# Design review: a minibinder against SdhE

The starting design is a helical, 66-residue minibinder that rests its second and third helices against the FAD assembly factor SdhE from Gammaproteobacteria. All structures and outcomes here are computed from predictions of the binding interface, and none is measured.

Target sequence: MDEEHKRMRWASRRGMLELDLILEPFVRLHYAQLDEQGRSRYRELMTCQDQELFDWFLRKRVPDNAEHAYMVRTILSARRAEDTPP

Starting design: SPSRREREIERLRRFARRNPSREVRRLAEEFLRRLEREARGRMSEETILARIAFMRELLAEEARRQ

This is the structural model for those sequences.
Amino acid sequence: MDEEHKRMRWASRRGMLELDLILEPFVRLHYAQLDEQGRSRYRELMTCQDQELFDWFLRKRVPDNAEHAYMVRTILSARRAEDTPP
Amino acid sequence: SPSRREREIERLRRFARRNPSREVRRLAEEFLRRLEREARGRMSEETILARIAFMRELLAEEARRQ
């Protein structure tokens, strides 16, 4: 695992257990598979406040920023795929 | 009579207690410990209830992965 990936795993630990349970599996399983644009989107999403992330993931509110909206949808789609048996 | 918060906490505990997964039970207890500490601050009742409801959904998903 490269240094950027390690930094993102660290950044994904938010303190709210709900957020950790969504973000930690995504960064562990999917971050390395993202292209550079996807990695940039994830890095920018991690700069947001916990309250914003809570609103988007838990309250299903749509981010005003289209790059955040895309990344949130990507994370949630990957989560659904993890629940699907082979 | 128990408050709405107390009822939802007990529902979460009961779900976790009945679950065969040790990880589900551990996460539920850790969540409730953190929630109790955070609830001493300025977190609204609406937010507390939303977090409990969302955690129950996350734990149900974790249980299905087992």
């Amino acid at each position: 695992m490269d240094e950027e990936h390690k930094r993102m795993r660290w950044a994904s630990r938010r303190g709210m257990l709900e957020l950790d349970l969504i973000l930690e599996p995504f960064v562990r399983l999917h971050y390395a598979q993202l292209d550079e644009q996807g990695r940039s989107r994830y890095r920018e999403l991690m700069t947001c406040q916990d309250q914003e992330l809570f609103d988007w993931f838990l309250r299903k509110r749509v981010p005003d920023n289209a790059e955040h909206a895309y990344m949130v949808r990507t994370i949630l789609s990957a989560r659904r795929a993890e629940d699907t048996p082979p | 009579s128990p408050s709405r918060r107390e009822r939802e906490i007990e529902r979460l505990r009961r779900f976790a207690r009945r679950n065969p997964s040790r990880e589900v039970r551990r996460l539920a207890e850790e969540f409730l410990r953190r929630l109790e500490r955070e609830a001493r601050g300025r977190m609204s009742e609406e937010t507390i209830l939303a977090r409990i409801a969302f955690m129950r959904e996350l734990l149900a998903e974790e249980a299905r992965r087992q």

Helix 3 supplies most of the interface. Its Arg51 forms a salt bridge with target Glu18, while its Phe54, Met55 and Leu58 together cover target Leu17, Glu18, Leu21, Ile22 and Leu58. Toward the ends of the helix, binder Glu46, Glu61 and Arg65 pair with target Arg59, Arg79 and Asp83, respectively. From helix 2, Leu27, Glu30 and Phe31 lie against target Leu21, Leu17 and Glu18, and Arg34 hydrogen-bonds to the backbone of target Gly15.

Each step makes one or more swaps in the current lead, the best design up to that point, and is judged against it.

## 1. F31V

With F31V, the binder is predicted to hold the target far more loosely. Phe31 on binder helix 2 lies against target Glu18, and with valine there the complex has no reliable pose. A short, branched side chain probably cannot span the gap that the ring fills, and valine also suits helices less well. The starting design remains the lead.

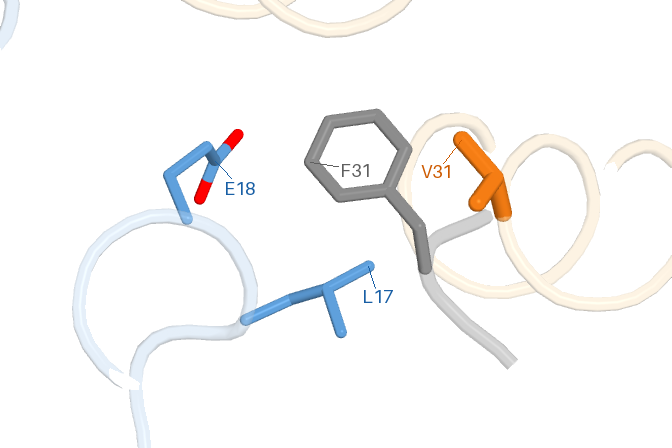
F31V beside target Leu17 and Glu18, with the old side chain in gray, the new one in orange and target residues in blue. These views use one predicted model apiece and draw its polar contacts as dashes; the text follows the consensus of the predictions, so the two can differ.

## 2. R51M

R51M seems to hurt predicted binding badly, and is dropped. Binder Arg51 lies along target Met16, Glu18 and Phe54 and pairs its charge with Glu18. The methionine variant cannot be placed on the target with confidence. Methionine offers a long, flexible chain without the charge, which suggests that packing alone is insufficient here.

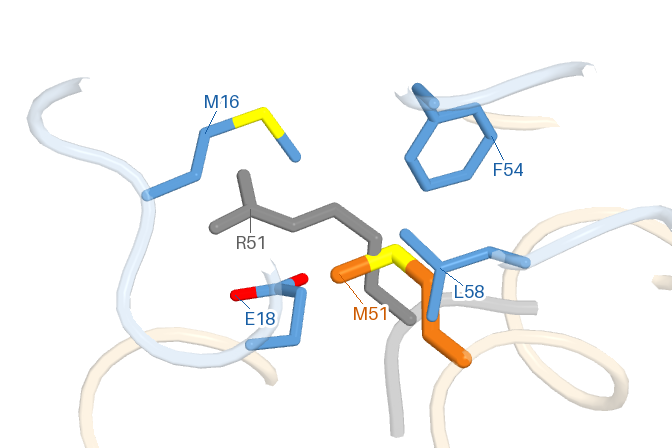
R51M among target Met16, Glu18, Phe54 and Leu58.

## 3. R51N

Per the model, binding after R51N moves sharply downward from the current lead, which stays in place. Again, no dependable pose emerges. Asparagine can form hydrogen bonds, but it is neutral and much shorter than arginine, so it likely gives up both the pairing with target Glu18 and the reach to target Met16 and Phe54.

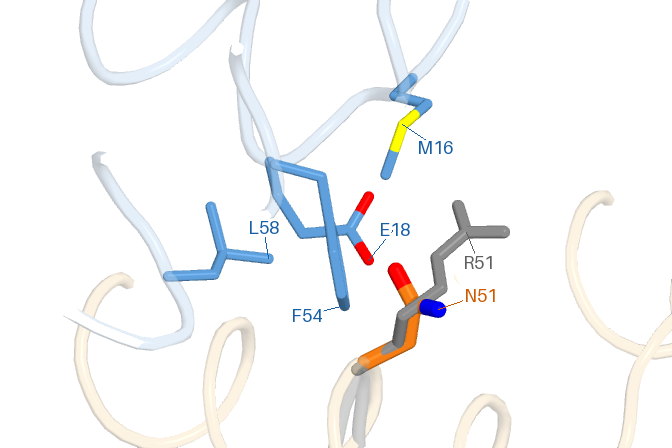
R51N laid onto the earlier design's pose, near target Met16, Glu18, Phe54 and Leu58.

## 4. E46S + M55L

With E46S + M55L, the expected grip on the target is much looser. In the lead, Glu46 pairs with target Arg59, and Met55 sits on target Leu17, Glu18 and Leu21. The variant's placement is uncertain. Serine removes a charge, and branched leucine may fit poorly where methionine can bend, but their effects cannot be separated. Neither swap is kept.

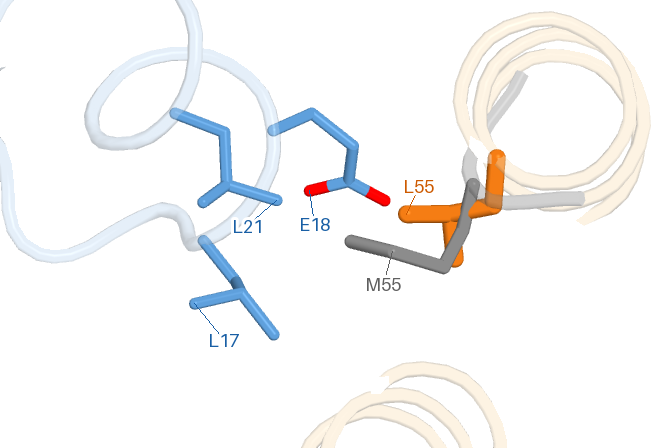
M55L against target Leu17, Glu18 and Leu21.

## 5. L27K + T47E

L27K + T47E seems to help binding in the prediction. Binder Lys27 keeps leucine's contact with target Leu21, presumably through its hydrocarbon stem. Binder position 47 stays peripheral, grazing target Phe54 and Arg59 as threonine, and Gln51 and Arg59 as glutamate. Elsewhere, binder Leu58 gains contact with target Ile22 and Leu58. Better seating of helix 3 may explain the gain, though neither swap can claim it alone. Both enter the current lead.

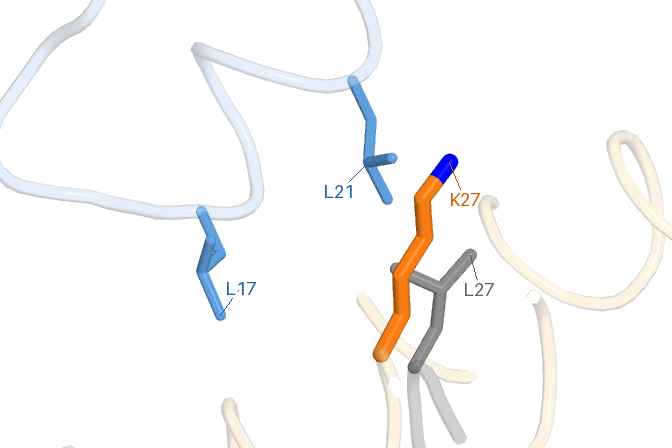
L27K beside target Leu17 and Leu21.

## 6. F31Y + A50L

After F31Y + A50L, modelled binding falls far below the current lead. Binder Tyr31 keeps the contact with target Glu18, adds a hydrogen bond to it and reaches Leu17. Binder Leu50, like the alanine before it, only brushes the target.

Helix 3 also changes partners. Binder Phe54 leaves target Phe54 and Arg59 for Glu18 and Ile22, and binder Leu58 loses target Leu58. This rearrangement may cost more than the hydrogen bond returns, but which swap drives it is unclear. Both are set aside.

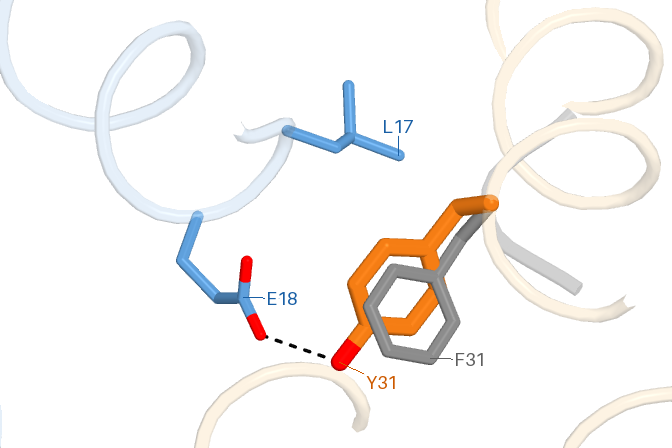
F31Y next to target Leu17 and Glu18.

## 7. E61Y

With E61Y, the binder is predicted to bind more loosely, so the lead is unchanged. Binder Glu61 pairs with target Arg79 while sitting near the like charge of Asp83. Tyrosine lies against both and hydrogen-bonds to the Arg79 backbone. Meanwhile, binder Arg65 loses its salt bridge to target Asp83 and its unfavorable closeness to Arg79. Attractions and repulsions disappear together, so the contacts do not settle why the result is a loss.

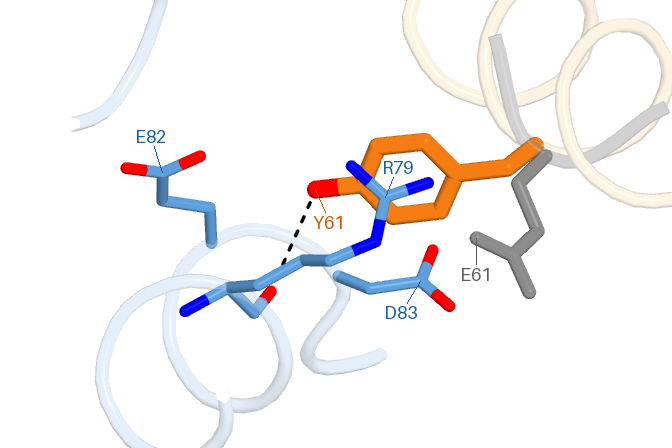
E61Y near target Arg79, Glu82 and Asp83.

## 8. M55H

M55H appears to hurt computed binding and is not kept. Binder His55 retains target Leu17 and Glu18 and hydrogen-bonds to the latter, but gives up Leu21. The binder shifts, gaining a salt bridge from its Glu46 to target Arg59, while its Lys27, Phe31 and Arg51 come away from target Leu21, Glu18 and Met16, respectively. A rigid, polar ring probably cannot cover this patch as methionine does.

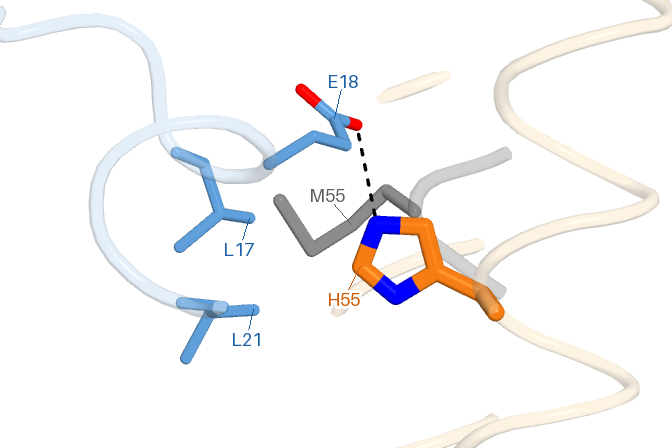
M55H against target Leu17, Glu18 and Leu21.

## 9. M55Q

Per the model, M55Q sends binding steeply downward relative to the current lead. The contacts of binder Met55 with target Leu17, Glu18 and Leu21 give way to a pose too uncertain to interpret. Glutamine is close to methionine in length and flexibility, so the likely problem is its polar amide beside the target's leucines. Met55 stays.

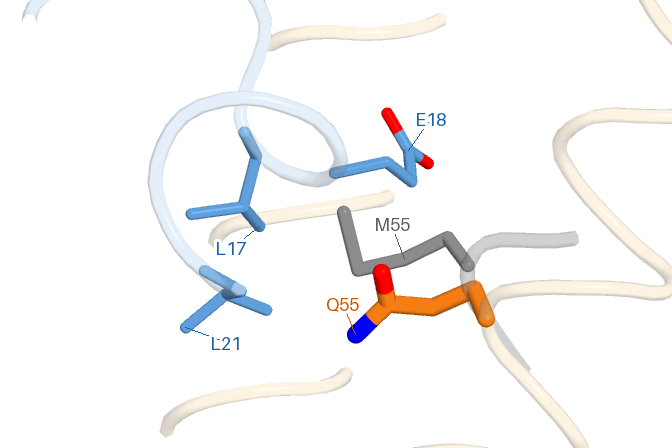
M55Q beside target Leu17, Glu18 and Leu21.

## 10. A50F + F54T

With A50F + F54T, the binder is expected to bind more tightly. In the lead, Ala50 hardly reaches target Arg59, while binder Phe54 covers target Phe54, Leu58 and Arg59. Afterward, the new Phe50 lies against target Phe54 and Arg59, and the smaller Thr54 keeps the contact with target Leu58.

In effect, the aromatic ring moves one turn along the helix. It may meet the same patch at a better angle, with threonine leaving it room, although neither swap is tested alone. The pair is carried forward.

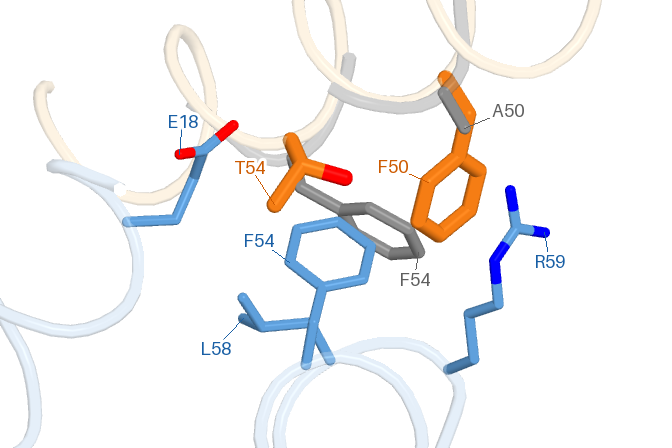
A50F + F54T among target Glu18, Phe54, Leu58 and Arg59.

## 11. E61F

E61F seems to improve predicted binding and joins the current lead. Binder position 61 trades its salt bridge with target Arg79, and its repulsion from Asp83, for packing against both. Binder Arg65 stops resting on target Arg79 and settles against Pro25, near the like charge of Arg28.

A neutral ring plausibly suits a surface of mixed charge. Tyrosine's loss in step 7 suggests that the hydroxyl matters, though that swap is made in a different lead.

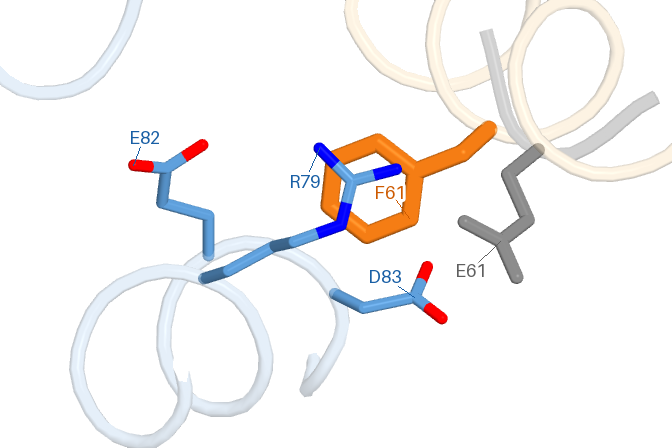
E61F beside target Arg79, Glu82 and Asp83.

## 12. L58P

After L58P, computed binding drops far below the current lead, and the swap is discarded. Binder Leu58 nestles among target Glu18, Leu21, Ile22 and Leu58, whereas proline reaches only Leu21. Binder Glu46 and Phe50 also lose target Arg59 and Leu58, respectively, although binder Glu57 gains a salt bridge to target Arg79. Lost nonpolar bulk and proline's tendency to disrupt a helix could both contribute.

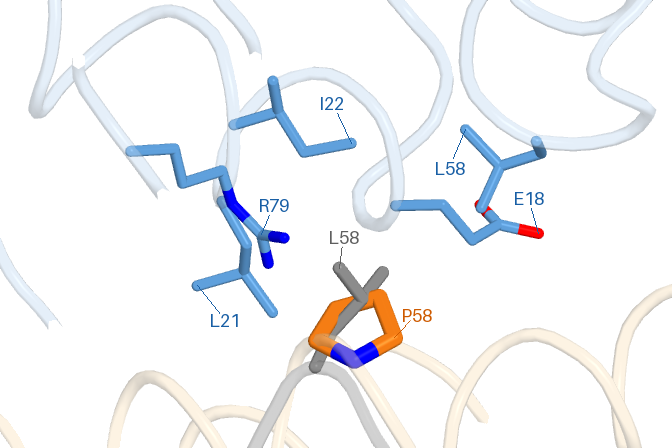
L58P among target Glu18, Leu21, Ile22, Leu58 and Arg79.

## 13. E46Y + F61W

With E46Y + F61W, the modelled hold on the target is looser. Binder Tyr46 only skims target Arg59, where glutamate forms a salt bridge. Binder Trp61 keeps target Arg79 and Asp83 and extends to Glu82, while binder Arg65 loses its bridge to that same Glu82. Either lost pairing, or the bulk of the larger ring, could be responsible. The lead keeps Glu46 and Phe61.

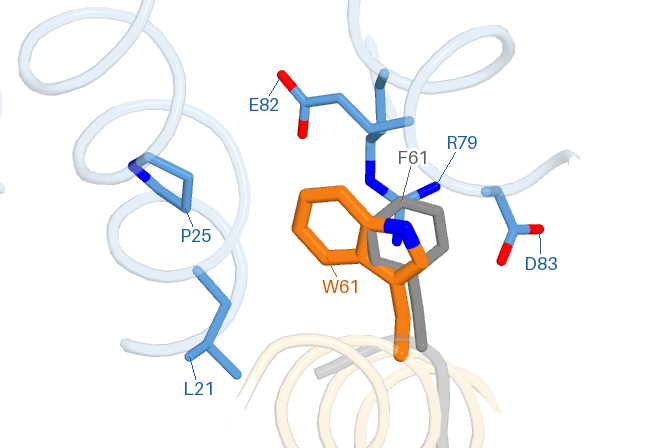
F61W with target Leu21, Pro25, Arg79, Glu82 and Asp83.

## 14. M55H

M55H, now made in a lead containing Phe50, Thr54 and Phe61, seems to hurt predicted binding severely. This time histidine keeps target Leu17 and Leu21 but loses Glu18. Binder Phe31 also leaves Glu18, and binder Glu46 loses target Arg59, while binder Arg34 gains a hydrogen bond to the backbone of target Gly15. As in step 8, histidine covers only part of methionine's footprint, which may explain both losses. Met55 is retained.

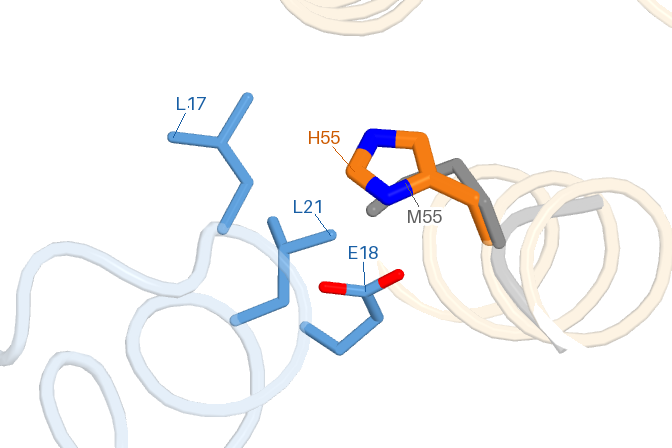
M55H near target Leu17, Glu18 and Leu21.

## 15. R51W + R64K

Per the model, binding after R51W + R64K moves far downward, and the current lead stands. Binder Arg51 and Arg64 pair with target Glu18 and Asp83, respectively, and the variant has no trustworthy pose. Lysine preserves a positive charge, while tryptophan replaces one with a bulky ring. Steps 2 and 3 make position 51 the likelier cause, without clearing R64K.

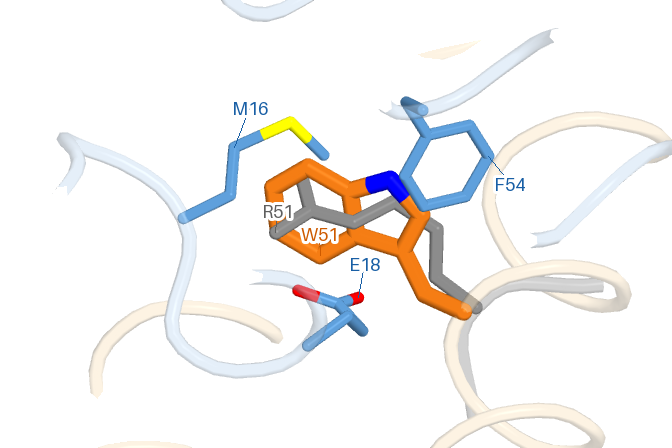
R51W laid onto the earlier design's pose, beside target Met16, Glu18 and Phe54.

## 16. L58A

With L58A, the binder is predicted to bind much more loosely. Alanine keeps target Leu21 but cannot reach target Glu18, Ile22 or Leu58. Binder Glu46 again loses target Arg59, and binder Phe50 loses target Leu58. Because alanine favors helices, the missing side-chain volume is a likely explanation shared with the proline result. The swap is not kept.

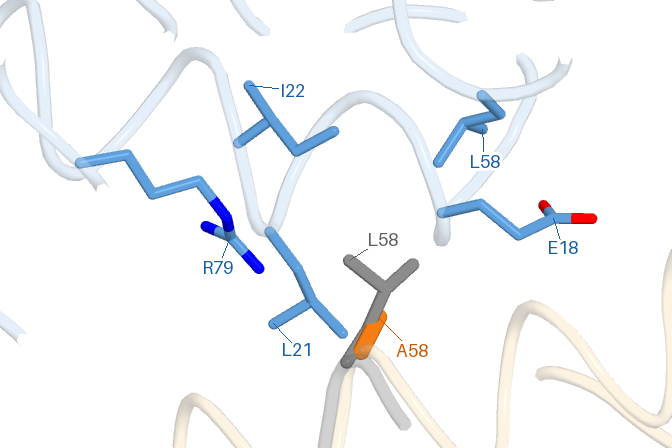
L58A among target Glu18, Leu21, Ile22, Leu58 and Arg79.

## 17. M55E + L58Y

M55E + L58Y appears to damage computed binding greatly. Binder Met55 and Leu58 jointly cover the surface around target Glu18 and Leu21, and replacing them leaves no convincing placement. Glutamate would bring a negative charge close to target Glu18, and tyrosine may be too large and polar for leucine's space. Either could be enough, and both are dropped.

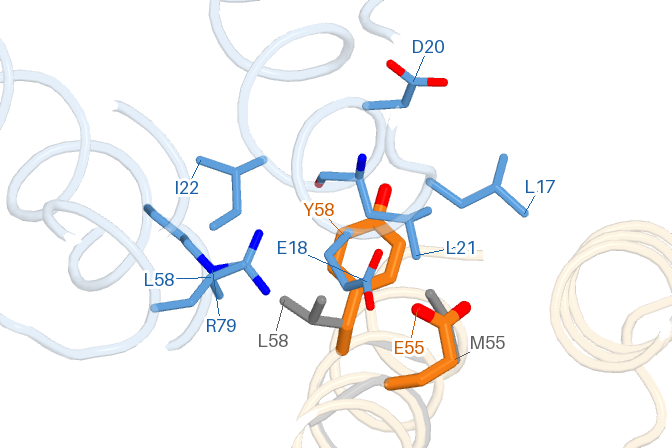
M55E + L58Y laid onto the earlier design's pose, near target Leu17, Glu18, Leu21, Ile22 and Leu58.

## 18. F61Q + R65N

After F61Q + R65N, modelled binding moves neither clearly up nor down from the current lead. Binder Gln61 keeps the ring's contacts with target Arg79 and Asp83 and adds hydrogen bonding to Arg79, including its backbone. Binder Asn65 scarcely meets the target, giving up arginine's contact with Pro25 and bridge to Glu82, but also escaping the like charges of Arg28 and Arg79. Gains and losses may roughly cancel. The lead is unchanged.

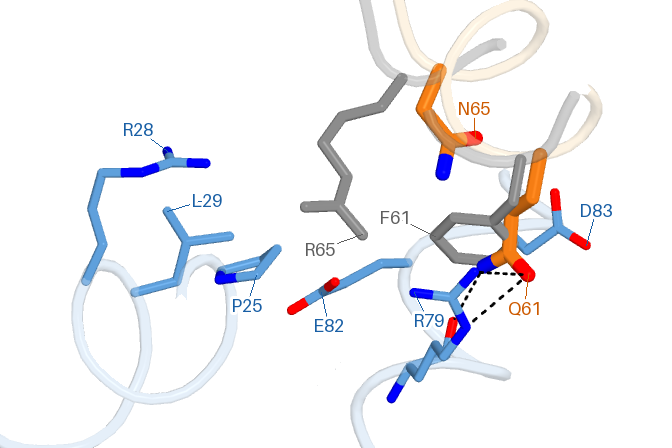
F61Q + R65N with target Pro25, Arg28, Leu29, Arg79, Glu82 and Asp83.

## The resulting design and what SdhE favors

The best design overall is the lead from step 11, which carries L27K + T47E + A50F + F54T + E61F. It is predicted to bind far better than the start, and its interface is modelled with confidence.

Final design: SPSRREREIERLRRFARRNPSREVRRKAEEFLRRLEREARGRMSEEEILFRIATMRELLAFEARRQ

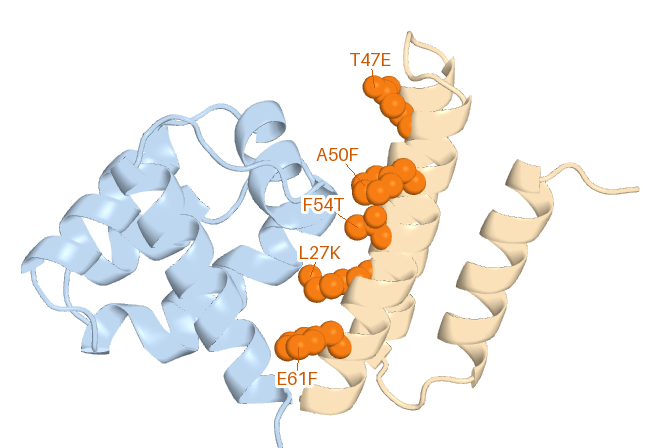
The whole final complex, with the target in pale blue, the binder in pale orange and side chains that differ from the start as orange spheres.

The predictions favor keeping the binder's core around target Glu18 and the neighboring Leu17, Leu21 and Ile22. Binder position 51 calls for arginine's reach and positive charge, position 55 for a flexible, nonpolar methionine, position 58 for leucine's bulk, and position 31 for phenylalanine. Every variant that alters one of these fares worse, even when it adds a hydrogen bond to target Glu18.

The predicted gains lie around that core. Binder Phe50 with a small Thr54 suits the patch of target Phe54, Leu58 and Arg59, and binder Lys27 with Glu47 is also favored, each supported only as a pair. Facing target Arg79 and Asp83, binder position 61 does better with phenylalanine than glutamate, and glutamine serves about as well as phenylalanine when accompanied by Asn65. Binder Glu46 is reasonable to retain opposite target Arg59, though its contribution is never isolated.

The predictions argue against neutral residues at binder position 51, polar ones at 55, small side chains at 31 or 58, and proline at 58. They also caution against treating aromatic rings as interchangeable at position 61, where only phenylalanine brings a gain.